# Substitutions in an antibody Fv against an Agenet domain-containing protein

The target is an Agenet domain-containing protein from Actinomycetes, possibly a single domain of it: MGNVVWLRPPEEEGPAPGRACLVHSEDEWWEGTVVWEEARRADGLWWGTVTYRKGGWVLTEVHSQHDLRAR

The starting Fv, with its heavy (HC) and light (LC) chains each numbered sequentially: VH: QVQLVQSGAEVKKPGASVKVSCKASGYTFTDYLINWVRQATGQGLEWMGWMAIKKPARGYAQKFQGRVTMTRNTSISTAYMELSSLRSEDTAVYYCARNGQDSPRRIRHDMDVWGQGTTVTVSS VL: QSVLTQPPSVSAAPGQKVTISCSGSSSNIGKSQVYWYQQLPGTAPKLLIYSNNKRASGIPDRFSGSKSGTSATLGITGLQTGDEADYYCGTVEIGTGYYWVFGGGTKLTVL

Predicted complex (target, then binder):
Amino acid sequence: MGNVVWLRPPEEEGPAPGRACLVHSEDEWWEGTVVWEEARRADGLWWGTVTYRKGGWVLTEVHSQHDLRAR
Amino acid sequence: QVQLVQSGAEVKKPGASVKVSCKASGYTFTDYLINWVRQATGQGLEWMGWMAIKKPARGYAQKFQGRVTMTRNTSISTAYMELSSLRSEDTAVYYCARNGQDSPRRIRHDMDVWGQGTTVTVSS
Amino acid sequence: QSVLTQPPSVSAAPGQKVTISCSGSSSNIGKSQVYWYQQLPGTAPKLLIYSNNKRASGIPDRFSGSKSGTSATLGITGLQTGDEADYYCGTVEIGTGYYWVFGGGTKLTVL
Repeated sequence: MGNVVWLRPPEEEGPAPGRACLVHSEDEWWEGTVVWEEARRADGLWWGTVTYRKGGWVLTEVHSQHDLRAR
Repeated sequence: QVQLVQSGAEVKKPGASVKVSCKASGYTFTDYLINWVRQATGQGLEWMGWMAIKKPARGYAQKFQGRVTMTRNTSISTAYMELSSLRSEDTAVYYCARNGQDSPRRIRHDMDVWGQGTTVTVSS
Repeated sequence: QSVLTQPPSVSAAPGQKVTISCSGSSSNIGKSQVYWYQQLPGTAPKLLIYSNNKRASGIPDRFSGSKSGTSATLGITGLQTGDEADYYCGTVEIGTGYYWVFGGGTKLTVL
């Protein structure tokens, strides 16, 4: 059984480009790019903004770490 | 009412820098992106870049990489665009614009609210 | 030059229909949704159409958008003199990253 690795936010070093990820959206996992918020939210979770492609669409969505995986 | 109000007109000499401000009101500033777009007299729209507010992310158009810096001050809901090493070709109206959203979690890639524009004139 | 190609100008009489084309490529319109902006003389641009064919708030239904392949079209029916403006298409360009591109703009004259 393969390891499930949660994508972890990087240490703060200034503005960062998006980081490669898999995002769970619409009951599927998509290849995308995530930019993390600068701190955990009040729920204790890291949240990020993910951009991914679906057919002829570029979609940008806000997700918690639970919807994100390393790739 | 959602509004972006920009700083006033600027006159600069070649080689100087300019910093244009864009004050947001009527919405949660940190939940949206800010784009900067310029337009020289009689010319089309030219996208300069975008900046996230809550996240440490921004992207500049290749033409402006190295000369443009986009920043913000969240305590006063204000975004800034600074353009350095000014030339006469940089004479334009500079706009800030906010993206739209389809839902709290789905961000559009449009520019649904625009500032009024800031005229920057670069002349000797 | 503009990545997205629009005709420099179009014209038609009041009450008629006009279309404005936006020609792109597989790295932009072919992979991304298209947006349209109206710029009335002396004003900031205004969002007209988003996500290919959806009208922004307050935009009458005589404005329409569509996308096919690597091209997009803005349609305006029932032309009014108040529709005289510059019209820009825009979309996300996909290369080493995501960045915005505008068309060169089309000046609409209502005769």

All structures and binding effects described here are predicted by computation, not measured in a laboratory.

## HC p.Ile107Leu

What does HC p.Ile107Leu, in CDR-H3, do to predicted affinity for the target?

Result: It leaves it about the same, so the starting design remains the incumbent. Either residue rests against target Thr60 and shares a backbone-to-backbone hydrogen bond with it, which probably explains why the isomer is tolerated. Elsewhere, LC Lys31 stops packing against target Arg53.

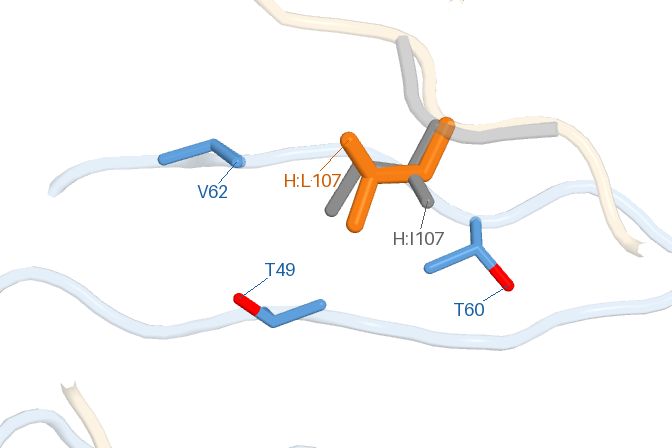
HC p.Ile107Leu, with the old side chain in gray, the new one in orange, and target Thr49, Thr60 and Val62 in blue. These views use one predicted model apiece and draw its polar contacts as dashes; the discussion ignores those that don't recur across predictions.

## HC p.Arg106Lys

Is the CDR-H3 variant HC p.Arg106Lys expected to hold the target as well as the incumbent does?

Result: No, it is predicted to hold less well. Arginine forms salt bridges with target Glu26 and Glu61 and packs against target Leu59 and Glu61, while the lysine variant cannot be placed reliably. Charge alone seems insufficient, perhaps because bridging two carboxylates takes arginine's broad guanidinium group.

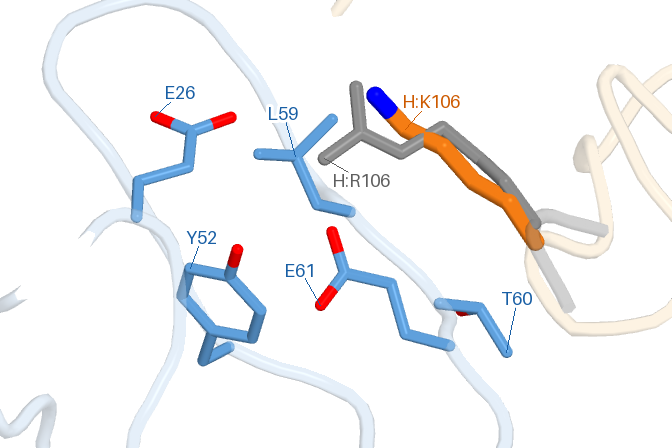
HC p.Arg106Lys, overlaid on the incumbent's pose near target Glu26, Leu59 and Glu61.

## LC p.Asn52Trp

What is the verdict on LC p.Asn52Trp, in CDR-L2?

Result: Detrimental to predicted binding. Asparagine only grazes target Trp57, and the variant has no dependable pose. A bulky indole may be hard to accommodate here, though so faint a contact explains little.

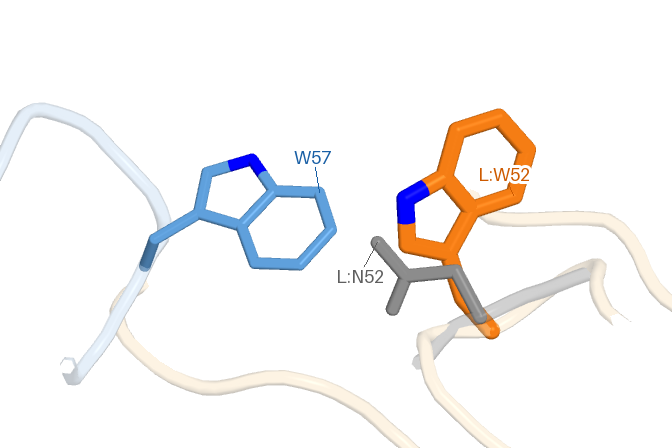
LC p.Asn52Trp, overlaid on the incumbent's pose beside target Trp57.

## LC p.Gly30Ile

How does LC p.Gly30Ile, in CDR-L1, affect computed affinity?

Result: It makes little difference, and the incumbent stays. Glycine brushes target Gly56, whereas isoleucine finds no steady partner. The pose shifts, so that LC Ile94 gains target Thr51 and Tyr52 while LC Tyr98 loses target Thr51 and Val58. These changes may roughly cancel.

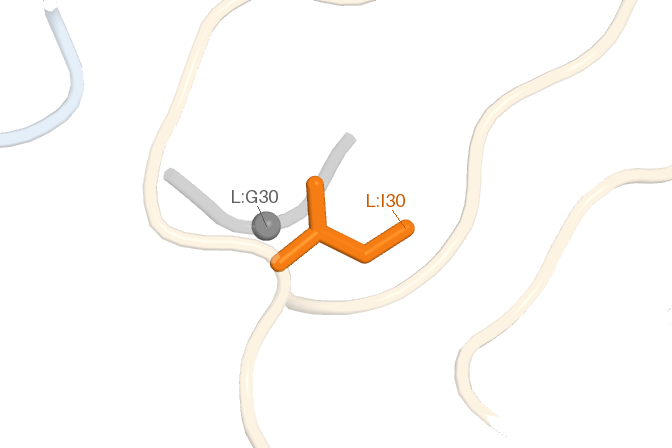
LC p.Gly30Ile, with no target residue near enough to be drawn.

## HC p.Pro56Asp

With HC p.Pro56Asp in CDR-H2, does the modelled Fv still hold on as well?

Result: No, its predicted hold is far weaker. Proline sits against target Glu38, and no reliable pose emerges with aspartate. The substitution would put one negative charge beside another and remove proline's restraint on the loop, and either could contribute.

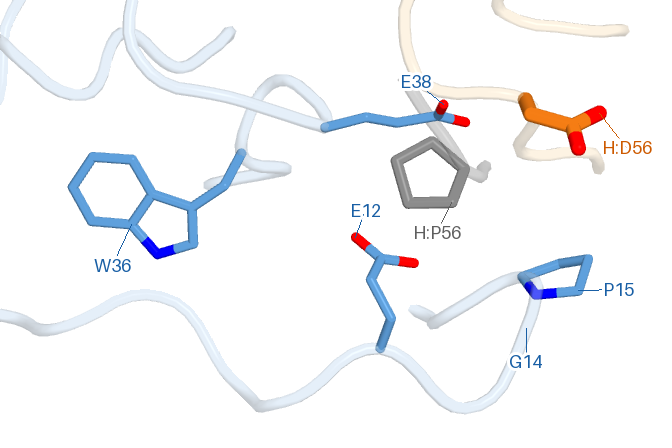
HC p.Pro56Asp, overlaid on the incumbent's pose near target Glu12, Trp36 and Glu38.

## LC p.Tyr98Gln

What is the verdict on LC p.Tyr98Gln, in CDR-L3?

Result: Strongly detrimental to predicted binding. Tyrosine lies against target Thr51 and Val58, while the glutamine variant's placement is uncertain. A polar amide may be a poor match for the methyl groups of that patch.

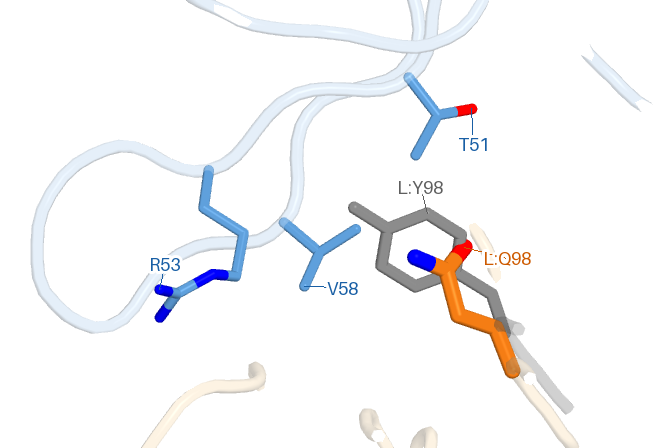
LC p.Tyr98Gln, overlaid on the incumbent's pose near target Thr51, Arg53 and Val58.

## HC p.Arg58Gly

What does HC p.Arg58Gly, in CDR-H2, do to expected affinity?

Result: It reduces it greatly. Arginine packs against target Pro15, and the glycine variant yields no trustworthy complex. Glycine has no side chain to meet the proline ring and may also loosen the binder's backbone.

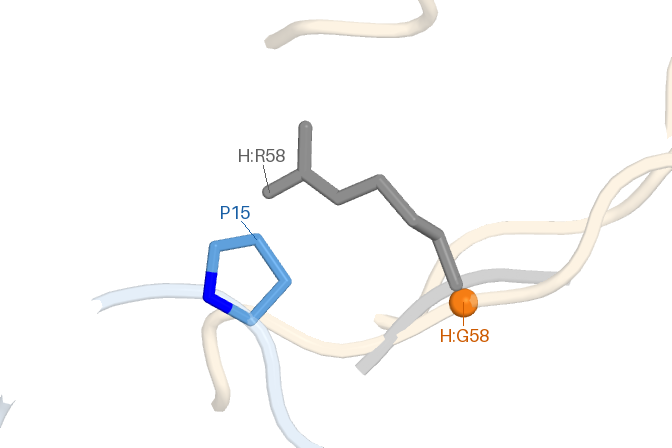
HC p.Arg58Gly, overlaid on the incumbent's pose beside target Pro15.

## LC p.Ser51Gly

Does the CDR-L2 variant LC p.Ser51Gly keep the incumbent's predicted grip?

Result: No, it is expected to hold less well. Serine touches target Trp57, and with glycine the binding arrangement is unresolved. Even a small side chain may usefully support the indole or help keep the loop in shape.

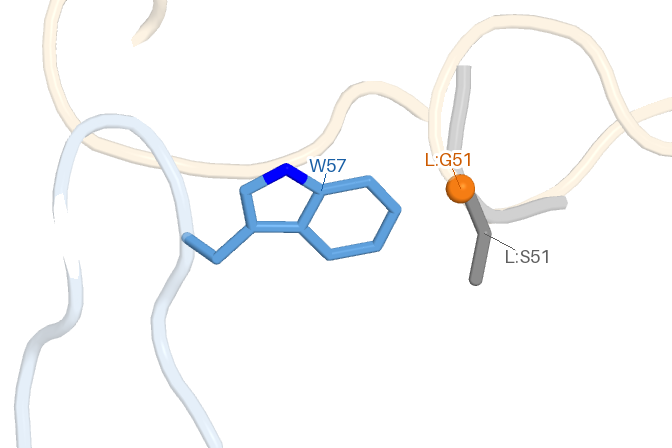
LC p.Ser51Gly, overlaid on the incumbent's pose beside target Trp57.

## HC p.Lys55Tyr

What is the verdict on HC p.Lys55Tyr, in CDR-H2?

Result: Beneficial to predicted binding, and this variant becomes the incumbent. Lysine packs against target Val35, Glu37 and Thr49 and hydrogen-bonds to that threonine. Tyrosine gives up the bond but keeps the same neighbours, suggesting that a broad ring covers this strand surface better than a flexible, charged chain.

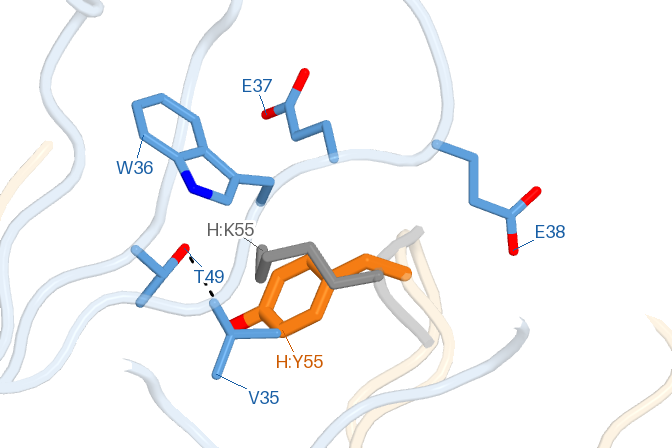
HC p.Lys55Tyr with target Val35, Glu37 and Thr49.

## LC p.Tyr98Asp

What happens to computed affinity when LC p.Tyr98Asp is added in CDR-L3?

Result: It falls, and the incumbent is retained. Tyrosine still meets target Thr51 and Val58, whereas the aspartate variant has no well-defined pose. As with glutamine, a polar group seems ill-suited here, and stripping water from a carboxylate is generally costly.

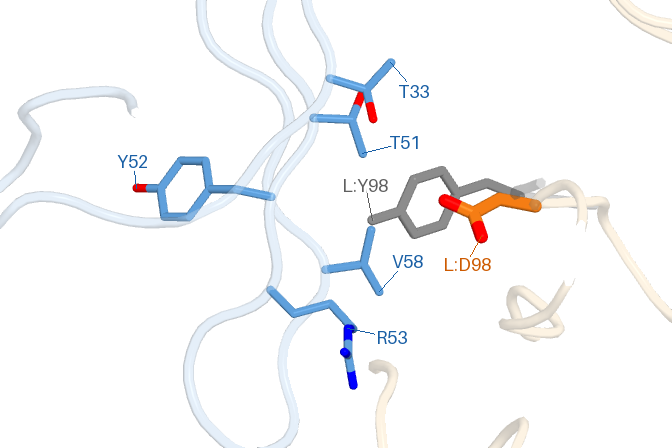
LC p.Tyr98Asp, overlaid on the incumbent's pose near target Thr51, Arg53 and Val58.

## LC p.Lys31Ser

Is the CDR-L1 variant LC p.Lys31Ser predicted to hold on as well as the incumbent?

Result: Yes, and far better, so it joins HC p.Lys55Tyr in a new incumbent. Lysine shares a backbone hydrogen bond with target Trp57 but places its positive charge near target Arg53. Serine loses that bond and instead packs against the arginine and hydrogen-bonds to it, plausibly turning a repulsion into an attraction.

The pose also shifts. HC Arg58 picks up packing against target Pro15, and LC Ser32 against target Val58. Meanwhile, HC Pro56 stops packing against target Glu38, and LC Tyr98 against target Thr51 and Val58.

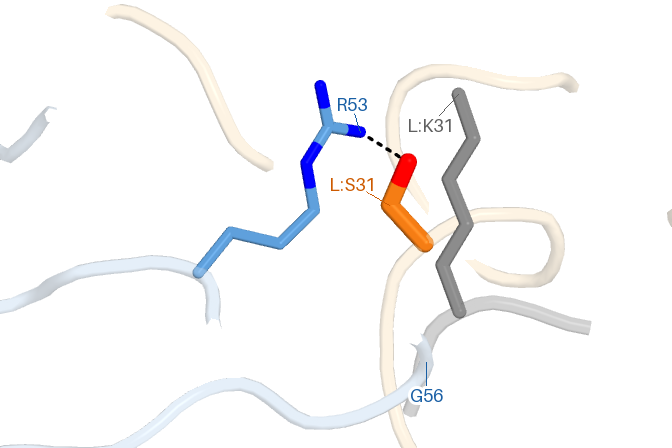
LC p.Lys31Ser with target Arg53 and Gly56.

## LC p.Gln33Tyr

What is the verdict on LC p.Gln33Tyr, in CDR-L1?

Result: Strongly detrimental to modelled binding. Glutamine lies against target Trp57 and hydrogen-bonds to the backbone of target Val58. Tyrosine keeps the tryptophan contact and adds packing and a backbone hydrogen bond with target Gly56, but these apparently cannot replace the lost bond to the valine. HC Arg106 also comes near the like charge of target Lys54, a possible further cost.

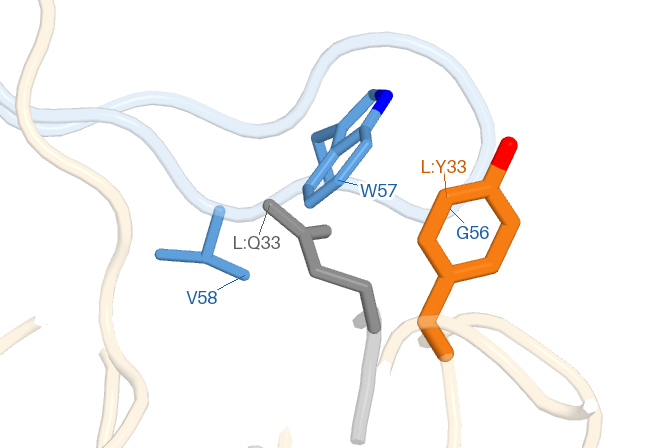
LC p.Gln33Tyr with target Gly56, Trp57 and Val58.

## LC p.Ser32Arg

What does LC p.Ser32Arg, in CDR-L1, do to predicted affinity?

Result: It lowers it sharply. Serine fits against target Val58, while the arginine variant cannot be positioned with confidence. The long side chain may crowd this spot, and it could bring positive charge back near target Arg53.

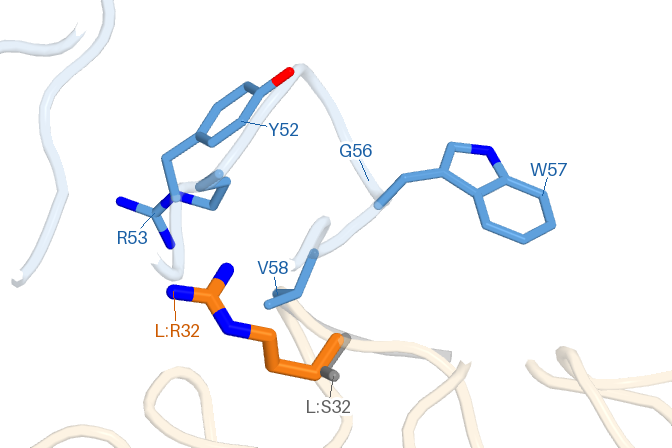
LC p.Ser32Arg, overlaid on the incumbent's pose near target Arg53, Trp57 and Val58.

## LC p.Gln33Ser

With LC p.Gln33Ser in CDR-L1, does the modelled Fv hold on as well as before?

Result: No, its predicted hold is much weaker, and no dependable pose is found. Serine is polar like glutamine, but probably too short both to cover target Trp57 and to reach the backbone of target Val58.

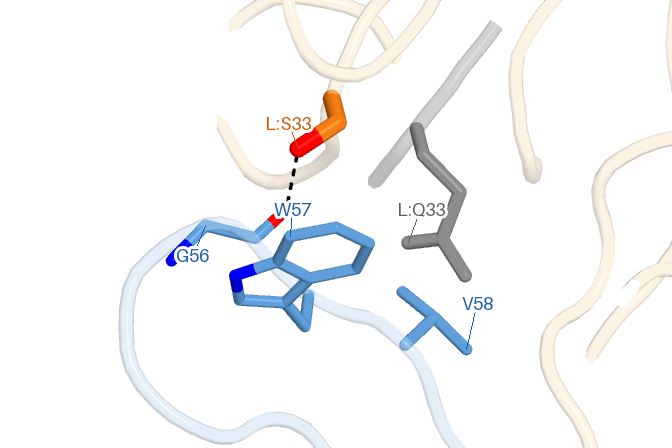
LC p.Gln33Ser with target Gly56, Trp57 and Val58.

## HC p.Tyr55Leu

What is the verdict on HC p.Tyr55Leu, in CDR-H2?

Result: Detrimental to computed binding. In the incumbent's current pose, tyrosine rests against target Glu37 and Arg41, whereas leucine meets target Val35, Glu37 and Thr49. HC Trp50 loses target Val35 and Thr49, and HC Pro56 trades its backbone hydrogen bond with target Glu38 for packing. HC Lys54 gains contact with target Glu37 but approaches the positive target Arg41. The ring's advantage may therefore lie partly in how it positions its neighbours.

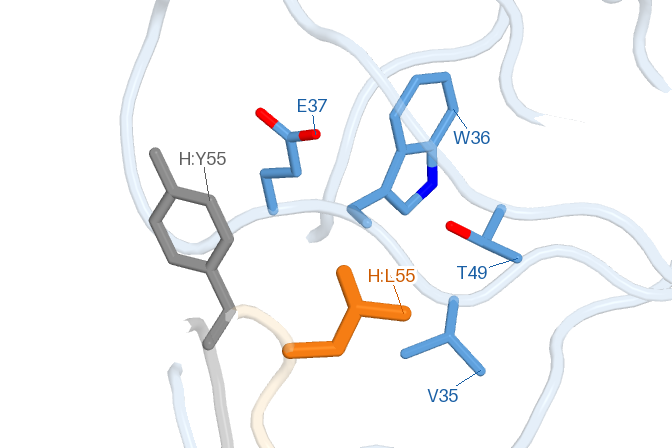
HC p.Tyr55Leu, with the incumbent overlaid on the variant's pose near target Val35, Glu37 and Thr49.

## LC p.Gln33Val

How does LC p.Gln33Val, in CDR-L1, affect expected affinity?

Result: It reduces it. Valine preserves the contact with target Trp57, but its side chain cannot hydrogen-bond to the backbone of target Val58. LC Ser51 also loses its packing against the tryptophan. Together, the substitutions here suggest that glutamine's reach and amide both matter.

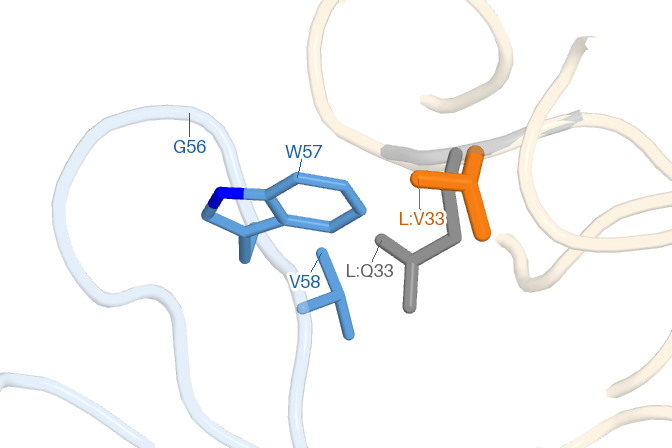
LC p.Gln33Val with target Gly56, Trp57 and Val58.

## LC p.Ser32Thr

Does the CDR-L1 variant LC p.Ser32Thr match the incumbent's predicted grip?

Result: No, it is expected to hold less well. Both residues touch target Val58, and LC Ile94 even gains packing against target Arg53, so the contacts do not explain the decline. Since arginine also fares worse, space here may be limited.

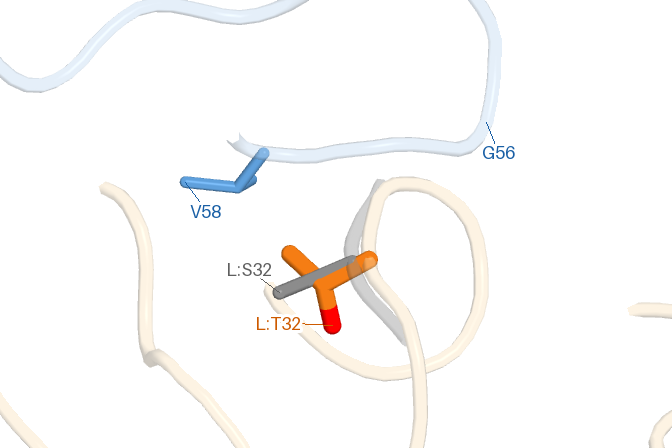
LC p.Ser32Thr with target Gly56 and Val58.

## LC p.Tyr98Ala

What is the verdict on LC p.Tyr98Ala, in CDR-L3?

Result: Beneficial to predicted binding, and the substitution is kept. In the incumbent, tyrosine only skims target Thr51 and Thr60, whereas alanine packs against target Thr51. LC Val92 gains target Val58, LC Ile94 gains target Thr51, and HC Pro56 again packs against target Glu38. A small nonpolar residue may let the surfaces settle closer. Glutamine and aspartate appear only in variants without LC p.Lys31Ser and its shifted pose, so alanine's benefit may depend on that background.

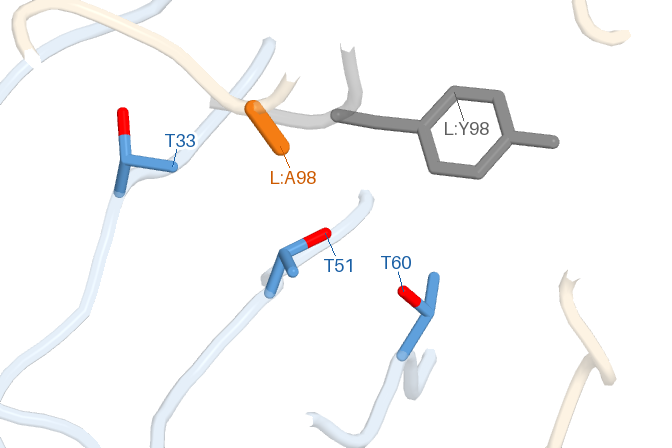
LC p.Tyr98Ala with target Thr33, Thr51 and Thr60.

## The final design

The best design combines HC p.Lys55Tyr, LC p.Lys31Ser and LC p.Tyr98Ala. It is predicted to bind far better than the start, with a confidently modelled interface.

Its sequence: VH: QVQLVQSGAEVKKPGASVKVSCKASGYTFTDYLINWVRQATGQGLEWMGWMAIKYPARGYAQKFQGRVTMTRNTSISTAYMELSSLRSEDTAVYYCARNGQDSPRRIRHDMDVWGQGTTVTVSS VL: QSVLTQPPSVSAAPGQKVTISCSGSSSNIGSSQVYWYQQLPGTAPKLLIYSNNKRASGIPDRFSGSKSGTSATLGITGLQTGDEADYYCGTVEIGTGAYWVFGGGTKLTVL

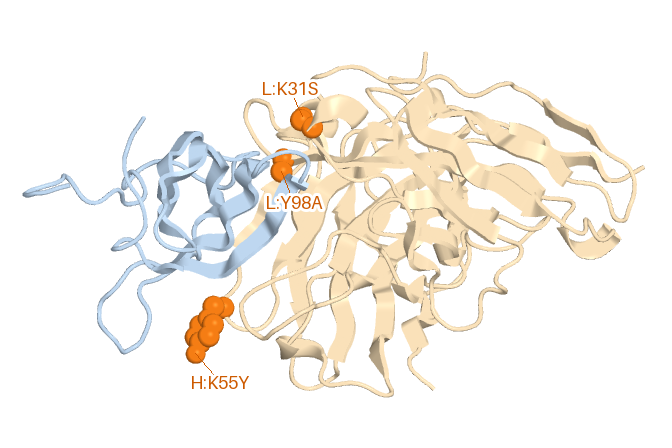
The whole final complex, with the target in pale blue, the binder in pale orange and the side chains that differ from the start as orange spheres.

## What this target wants from a binder

In CDR-H3, the predictions favor backbone pairing with a target strand, HC Arg105 with target Val62 and HC Ile107 with target Thr60. Leucine serves about as well at HC 107, but HC 106 prefers arginine to lysine opposite target Glu26 and Glu61.

In CDR-H2, they favor an aromatic HC Tyr55 against target Glu37 and Arg41, with HC Pro56 and Arg58 engaging target Glu38 and the arginine also covering target Pro15.

On the light chain, they favor small, uncharged residues: LC Ser31 to hydrogen-bond with target Arg53, LC Ser32 against target Val58 and, in the final pose, LC Ala98 against target Thr51. LC Gln33 supplies the longer amide that reaches the backbone of target Val58, and it shares target Trp57 with LC Ser51.

The predictions argue against lysine at LC 31 and aspartate at HC 56, both of which face like charges. They also disfavor glycine at HC 58 or LC 51, threonine or arginine at LC 32, tryptophan at LC 52, glutamine or aspartate at LC 98, and every tested replacement of LC Gln33.